Designing a minibinder against a LytR/CpsA/Psr regulator C-terminal domain

A glutamate closes the target chain, carrying a side-chain carboxylate right at the terminus, at one edge of a site built from two helices and nearby loops. The target was the LytR/CpsA/Psr regulator C-terminal domain-containing protein from Litorihabitans aurantiacus (the sequence may be one domain of it), and the binder was a 92-residue helical miniprotein. All structures and outcomes here came from a structural model, so they are plausible predictions that no measurement has verified.

Target: MRVLNGASVQGLAGRVGEVVSGDGWTTVVPGNYTSPQPQVSTIFYNNEDLLDEAQALGALLGIEPITELADVPTITVVLRPDFQE

Starting binder: SRNLRFAIFFYNALKDLGVPLGKEGLRALAKEAKNFRAIMKSSSSRKEMLEKLKEIVEKDKELSKHKELIFEALEKAFDALEAEEEEEEEDN

Folding the sequences together gives this model.
Amino acid sequence: MRVLNGASVQGLAGRVGEVVSGDGWTTVVPGNYTSPQPQVSTIFYNNEDLLDEAQALGALLGIEPITELADVPTITVVLRPDFQE
Amino acid sequence: SRNLRFAIFFYNALKDLGVPLGKEGLRALAKEAKNFRAIMKSSSSRKEMLEKLKEIVEKDKELSKHKELIFEALEKAFDALEAEEEEEEEDN
Repeated sequence: MRVLNGASVQGLAGRVGEVVSGDGWTTVVPGNYTSPQPQVSTIFYNNEDLLDEAQALGALLGIEPITELADVPTITVVLRPDFQE
Repeated sequence: SRNLRFAIFFYNALKDLGVPLGKEGLRALAKEAKNFRAIMKSSSSRKEMLEKLKEIVEKDKELSKHKELIFEALEKAFDALEAEEEEEEEDN
């Protein structure tokens, strides 16, 4: 999965990714998010088989929007300024 | 961060206990996470934080359905967090 920093907080995606990848979560790739939308933290998934995993991740991180988007390569967490560490 | 580490420990405890949250339960956890984090950021004692966290669980319609197991998961999460912080202090 990917964790993308769209919150302008230094190192946020790396810190979140490191914590999530600890004891048995999938390989997490941190990155930056430069698009203006979405404006709130959101989890994207690219097929129905990943919905349950995306929802579990939302419960873990406190991210309510879980949205199917076929164009993402994997489960993608977009972190925005509303996200609380 | 301490809050995110607690969230990981809490989620793992829920899974280990087999809490049957379902889709609606997971949505409720995501909804209440802001309130949980506000409590965990306070300067309160573990006892005070637990009391406030338990109150949130009891008031949430979905989470209250599993409150006994969720309370146990909260205790386990605090135990794990405290054990991790104790190890970090010894390394310094």

At the start, binder helix 1 laid L4, R5, I8 and Y11 across target V16, V19, A56 and L60. Helix 2 ran along target Q55, A59 and E64, with its R37 reaching Q84, while binder S1 lay against that terminal glutamate, E85. Each variant was made from the current lead, initially the starting design, and compared with it. Mutations always refer to the binder.

1. A7->L/A33->S/R37->V underperformed by a wide margin in silico, and the model found no dependable placement for it. R37 had hydrogen-bonded to the backbone of target L61 and Q84, which a valine side chain cannot do. The two alanines had only grazed target L60 and G62, though their replacements may have crowded the interface too.

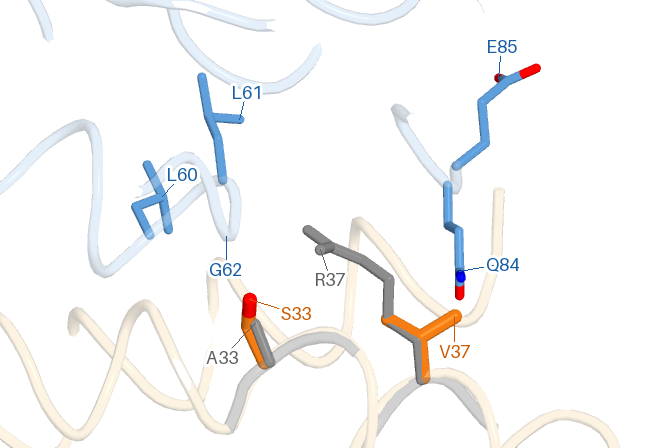
R37->V and A33->S laid onto the earlier design's pose near target L61, G62 and Q84, with old side chains gray, new ones orange and target residues blue. The close-ups each come from a single predicted structure, whose polar contacts are dashed; the text counts only contacts that most of the models share.

2. L4->I/A33->D/K41->R was computed to be strongly unfavorable, with no settled binding mode. L4 had rested on target V16 and V19, and isoleucine branches closer to the backbone. Aspartate at 33 would bring a charge beside target G62, close to acidic E64, a plausible liability. K41 had only brushed target Q84 and E85.

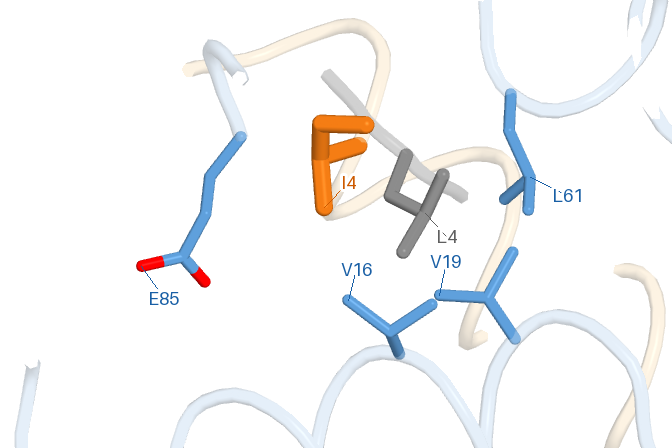
L4->I beside target V16, V19 and L61.

3. S1->H/K31->R/R37->Q underperformed in silico. H1 left target E85, R31 only skimmed E64, and Q37 lost the arginine's hydrogen bonds to L61 and Q84. Glutamine is shorter and neutral, so it probably served those backbone carbonyls poorly, but all three positions lost contact together.

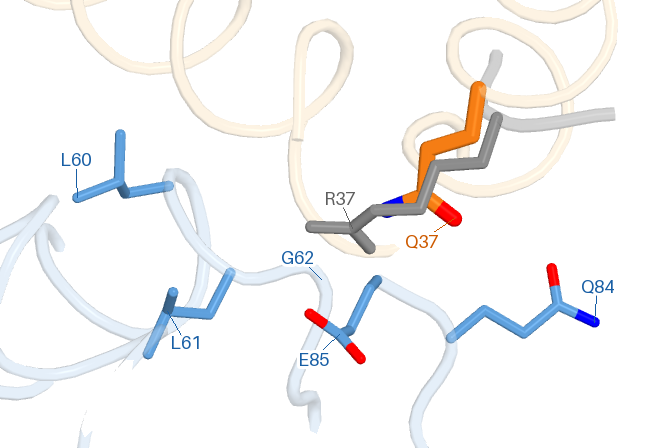
R37->Q near target L61, G62 and Q84.

4. A7->L/R37->K/E58->S came out as unfavorable in the computation. Lysine kept the backbone hydrogen bonds to target L61 and Q84, L7 still only grazed L60, and position 58 stayed clear of the target. Binder L4 slipped off target V16, and R5 off V19. These modest changes did not clearly explain the result.

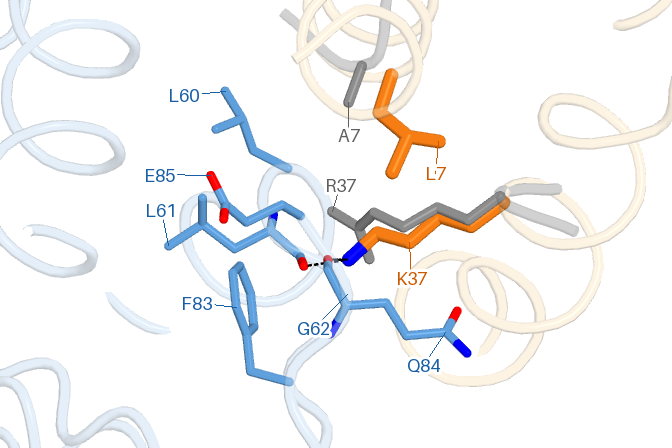
R37->K and A7->L near target L60, L61 and Q84.

5. L4->D/A30->R/K31->F underperformed severely in silico and could not be placed reliably. Aspartate put a charge where leucine had covered two target valines, which was probably costly. A30 and K31 had both lain against target E64, so the first gained considerable bulk while the second lost a complementary charge.

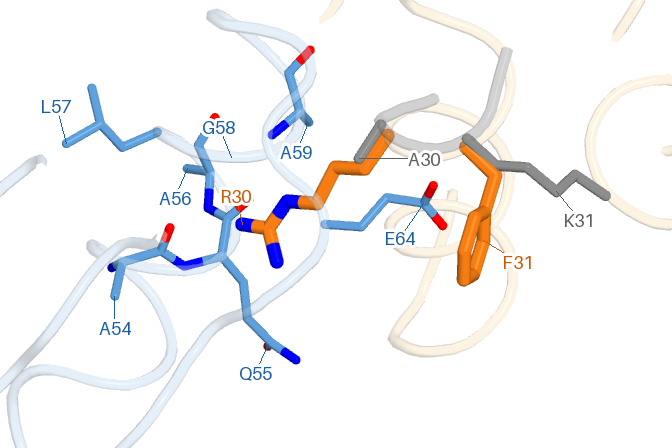
A30->R and K31->F laid onto the earlier design's pose near target G58, A59 and E64.

6. For I8->E/L26->Y/K34->I, the computed effect was highly unfavorable, and the docking became uncertain. I8 had sat on target V19 and L60, a greasy spot for a carboxylate, with acidic D23 nearby. Tyrosine may also have been too large for the place L26 held against target Q55 and A59. K34 had made only slight contact with target Q84.

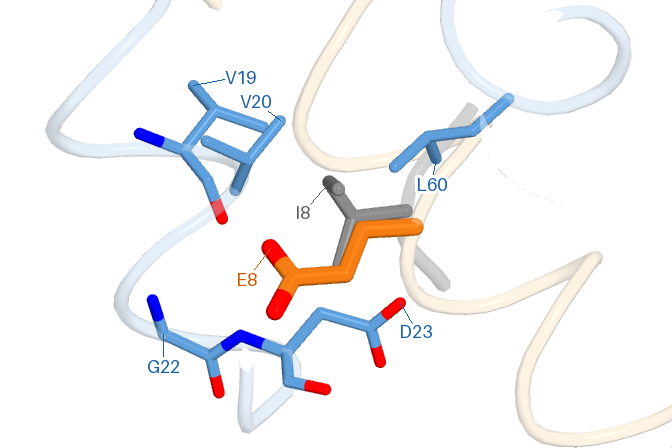
I8->E among target V19, D23 and L60.

7. N3->Y/L4->W/Y11->I underperformed the current lead in silico. W4 spread over target V19, L60 and L61, and residue 3 moved from the fringe of E85 to that of L60. I11 merely brushed target A59, whereas the tyrosine had covered A56 and L60. Binder R5 and I8 lost V19 and L26 lost A59, although A30 gained G62. A bulkier residue 4 and a shorter residue 11 may have reseated helix 1.

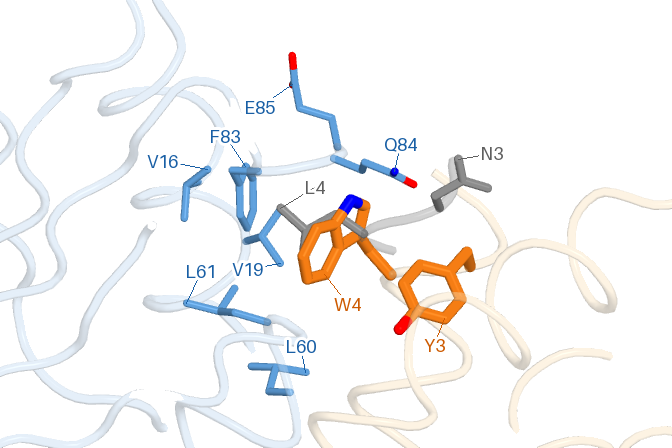
L4->W and N3->Y near target V19, L60, L61 and E85.

8. Y11->I/K31->P/R37->K was computed to be very unfavorable, leaving no credible complex. Proline lacks the backbone NH that a helix needs, so it likely distorted helix 2 just where K31 had met target E64. The ring over target A56 and L60 was also gone. Lysine at 37 had kept its hydrogen bonds in variant 4, making it a less obvious suspect.

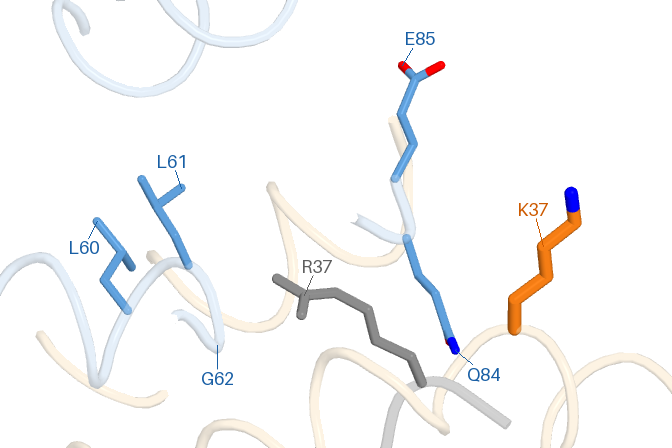
R37->K laid onto the earlier design's pose near target L61 and Q84.

9. K23->E/A30->M heavily underperformed in silico, and its position on the target was unresolved. K23 had leaned on target Q55, and reversing its charge may have been unwelcome on an acidic target. A30 had sat close against target E64, possibly with too little room for methionine.

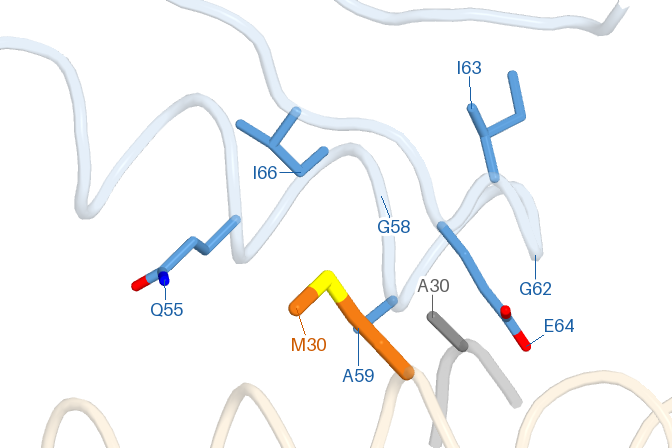
A30->M near target G58, A59 and E64.

10. R37->I/E68->D/E89->A proved deeply unfavorable in the computation, with no well-defined pose. Of the three original residues, only R37 had engaged the target. Losing its hydrogen bonds to the L61 and Q84 backbone was the likeliest cause, although aspartate, a poorer helix former, might have weakened helix 4.

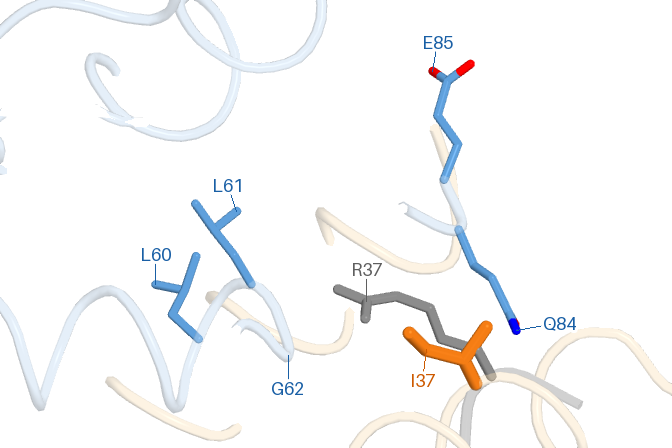
R37->I facing target L61, G62 and Q84.

11. With L26->P/R37->Q, the design underperformed badly in silico and lacked a trustworthy placement. Glutamine at 37 had still allowed a complex in variant 3, so proline probably added the further damage. It would both strain helix 2 and remove the leucine lying on target Q55 and A59.

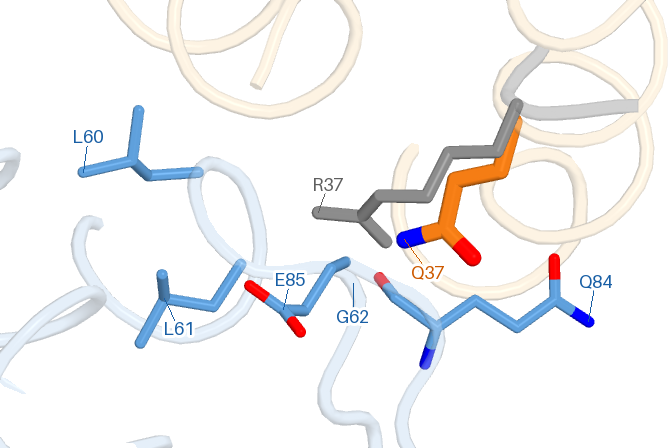
R37->Q laid onto the earlier design's pose near target L61 and Q84.

12. R5->A/A30->M was computed to be sharply unfavorable, and the model could not settle on a pose. Alanine gave up the reach with which R5 had touched target V19. Sharing A30->M and its outcome with variant 9 suggested crowding near target E64, though methionine was never tested alone.

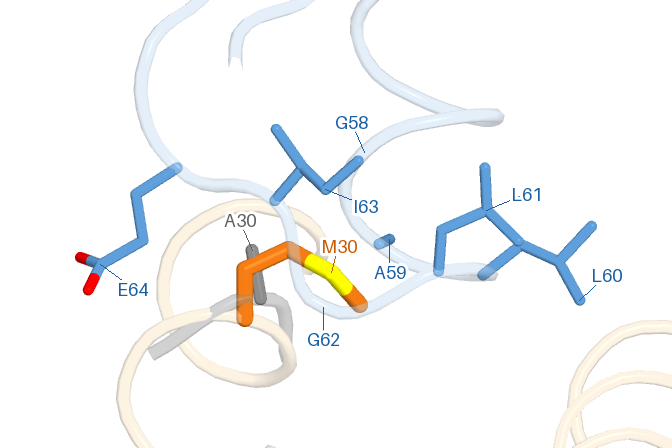
A30->M laid onto the earlier design's pose near target A59, G62 and E64.

13. I8->M/K41->R outperformed the starting design in silico and became the current lead. The longer, flexible M8 kept target V19 and traded L60 for G22 and D23. R41 hydrogen-bonded to the backbone of target E85, which lysine had only brushed, presumably helped by the extra donors of its guanidinium. Binder L4 exchanged target V16 for E85, and R5 loosened from V19. Either mutation, or both, could have supplied the gain.

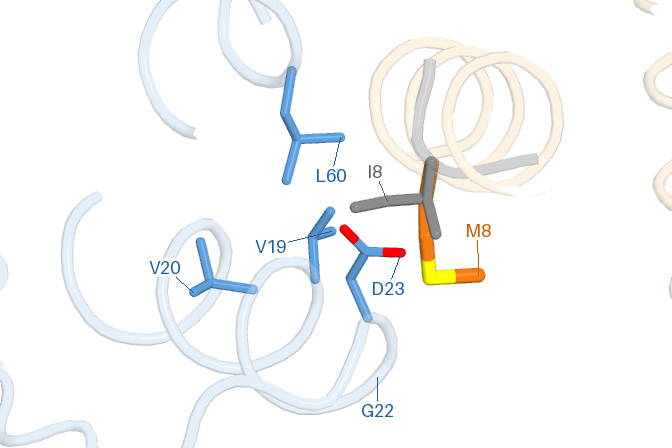
I8->M beside target V19, G22 and D23.

14. Y11->W/E55->A/E58->A was computed to be roughly neutral and was not kept. Tryptophan retained target A56 and L60, added A59 and D23, and hydrogen-bonded to D23. The two binder glutamates had been away from the interface. A larger ring evidently fitted, but its extra contacts brought no net benefit in this combination.

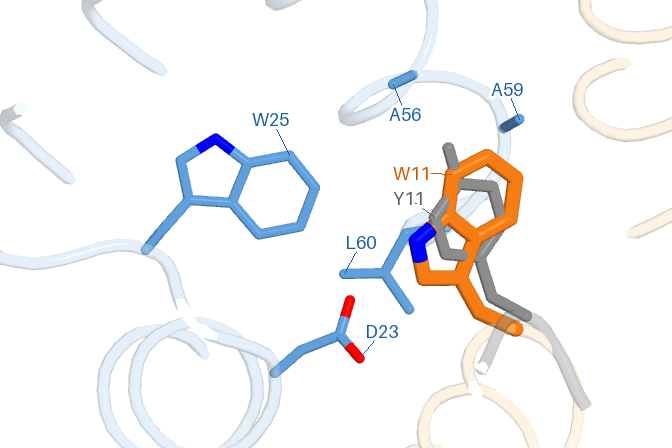
Y11->W near target D23, A56, A59 and L60.

15. S1->H/L4->V/K15->N greatly underperformed in silico, with no convincing docked arrangement. In the current lead, K15 formed a salt bridge with target D23, which short, neutral asparagine could not replace. Valine also shortened the side chain that had reached target V19 and E85, and histidine replaced the serine next to E85.

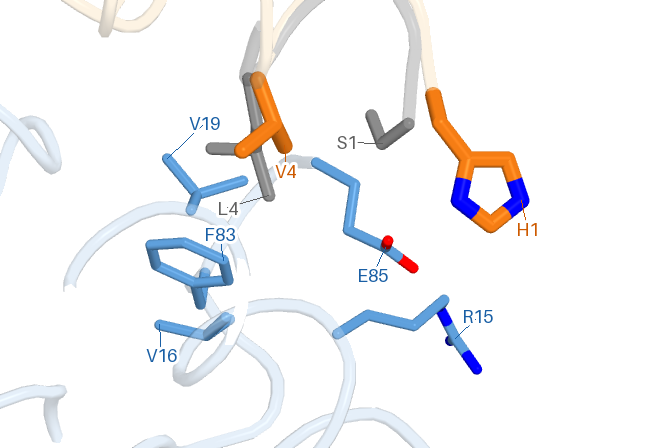
L4->V and S1->H laid onto the earlier design's pose near target V19, F83 and E85.

16. The computation found K15->P/L26->R/L29->V markedly unfavorable and gave it no reliable pose. Proline removed the salt bridge to target D23 and probably disturbed helix 1. L26 and L29 had both covered the small, nonpolar target A59, a job poorly suited to a charged arginine or a shorter valine.

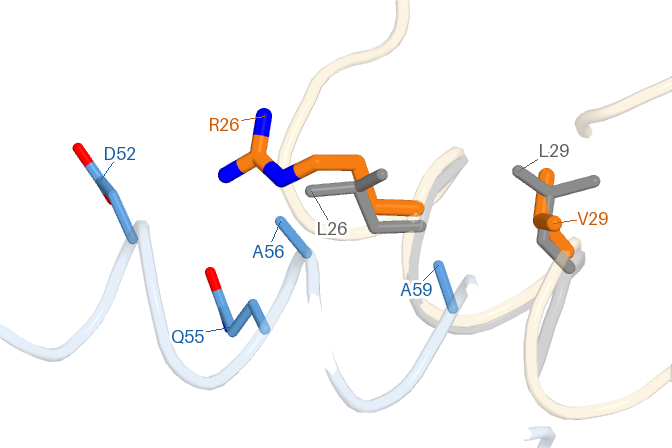
L26->R and L29->V laid onto the earlier design's pose near target Q55, A56 and A59.

17. A7->G/Y11->F/M49->I outperformed the current lead in silico and replaced it. F11 kept target A56 and L60 and added A59, perhaps because a ring without a hydroxyl suited this nonpolar patch. G7 still only grazed L60, and I49 stayed off the target. On helix 2, K34 gained a salt bridge with target E64 and R37 gained contact with F83 and E85, while K23 left Q55. No single mutation could be credited.

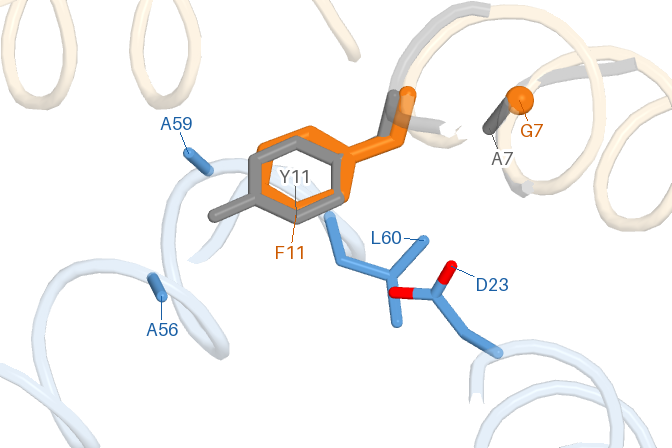
Y11->F and A7->G near target A56, A59 and L60.

18. L53->M/E89->A/D91->N was computed to be favorable and was carried forward. None of these positions made lasting contact with the target, before or after. Binder F11 picked up target D23, and L4 let go of V19. The contacts offered little explanation, but altered packing within the binder or two fewer negative charges near an acidic target may have helped.

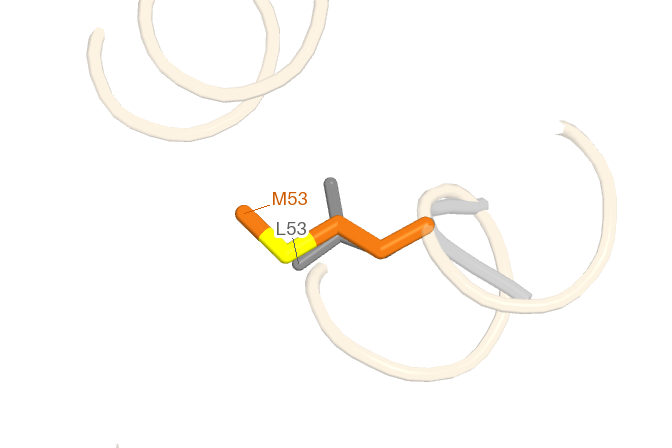
L53->M, with no target residue close enough to be drawn.

19. S1->R/R5->Q underperformed in silico and was dropped. R1 formed a salt bridge with target E18 in place of the serine's contact with E85, and Q5, like the arginine, only skimmed V19. Binder L4 regained V19, but F11 lost D23, K15 lost its hydrogen bond to the D23 backbone, and L26 lost Q55. The new ion pair may have drawn helix 1 toward E18 at the expense of its other end.

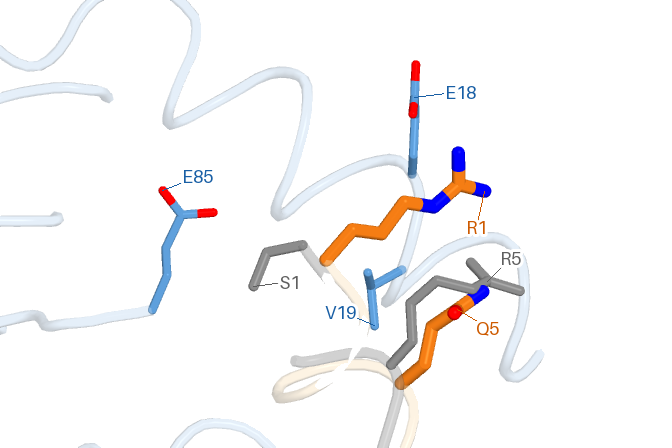
S1->R and R5->Q near target E18, V19 and E85.

The best design overall was variant 18, which carried A7->G/I8->M/Y11->F/K41->R/M49->I/L53->M/E89->A/D91->N. It far outperformed the starting design in silico, and the model predicted its interface with confidence.

Final binder: SRNLRFGMFFFNALKDLGVPLGKEGLRALAKEAKNFRAIMRSSSSRKEILEKMKEIVEKDKELSKHKELIFEALEKAFDALEAEEEEEAENN

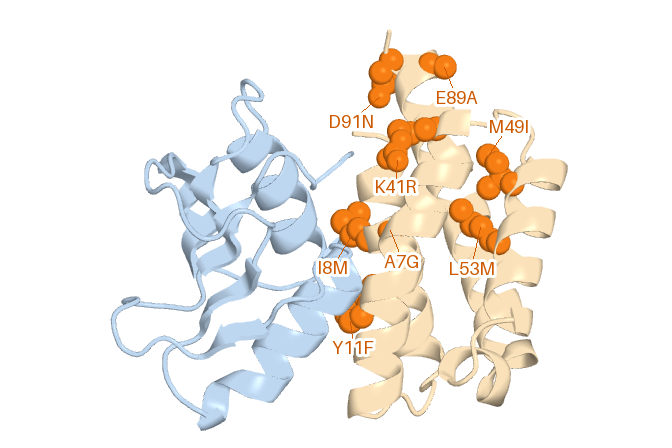
The whole final complex, with the target pale blue, the binder pale orange and side chains that differ from the start as orange spheres.

Taken together, the predictions favored a nonpolar center with basic residues around it. The center was binder M8 on target V19 and G22, F11 on A56, A59 and L60, and L26 and L29 on A59. Position 11 appeared to want an aromatic ring, and position 30, tucked against target E64, a small side chain. Binder S1 and L4 lay against the target's C-terminal end.

Around that center, the predictions favored binder K15 paired with target D23, K34 paired with E64, and long, positively charged hydrogen-bond donors at 37 and 41. R37 held the backbone of target L61 and Q84, while R41 held that of Q84 and E85. Every variant that replaced R37 underperformed, even with lysine.

The predictions argued against prolines in the contacting helices, charges at nonpolar positions 4, 8 and 26, bulk at 30, and shorter or neutral residues at 15 and 37. Added contacts alone did not ensure a computed gain. Because every variant combined mutations, these preferences remain inferences about a modelled interface.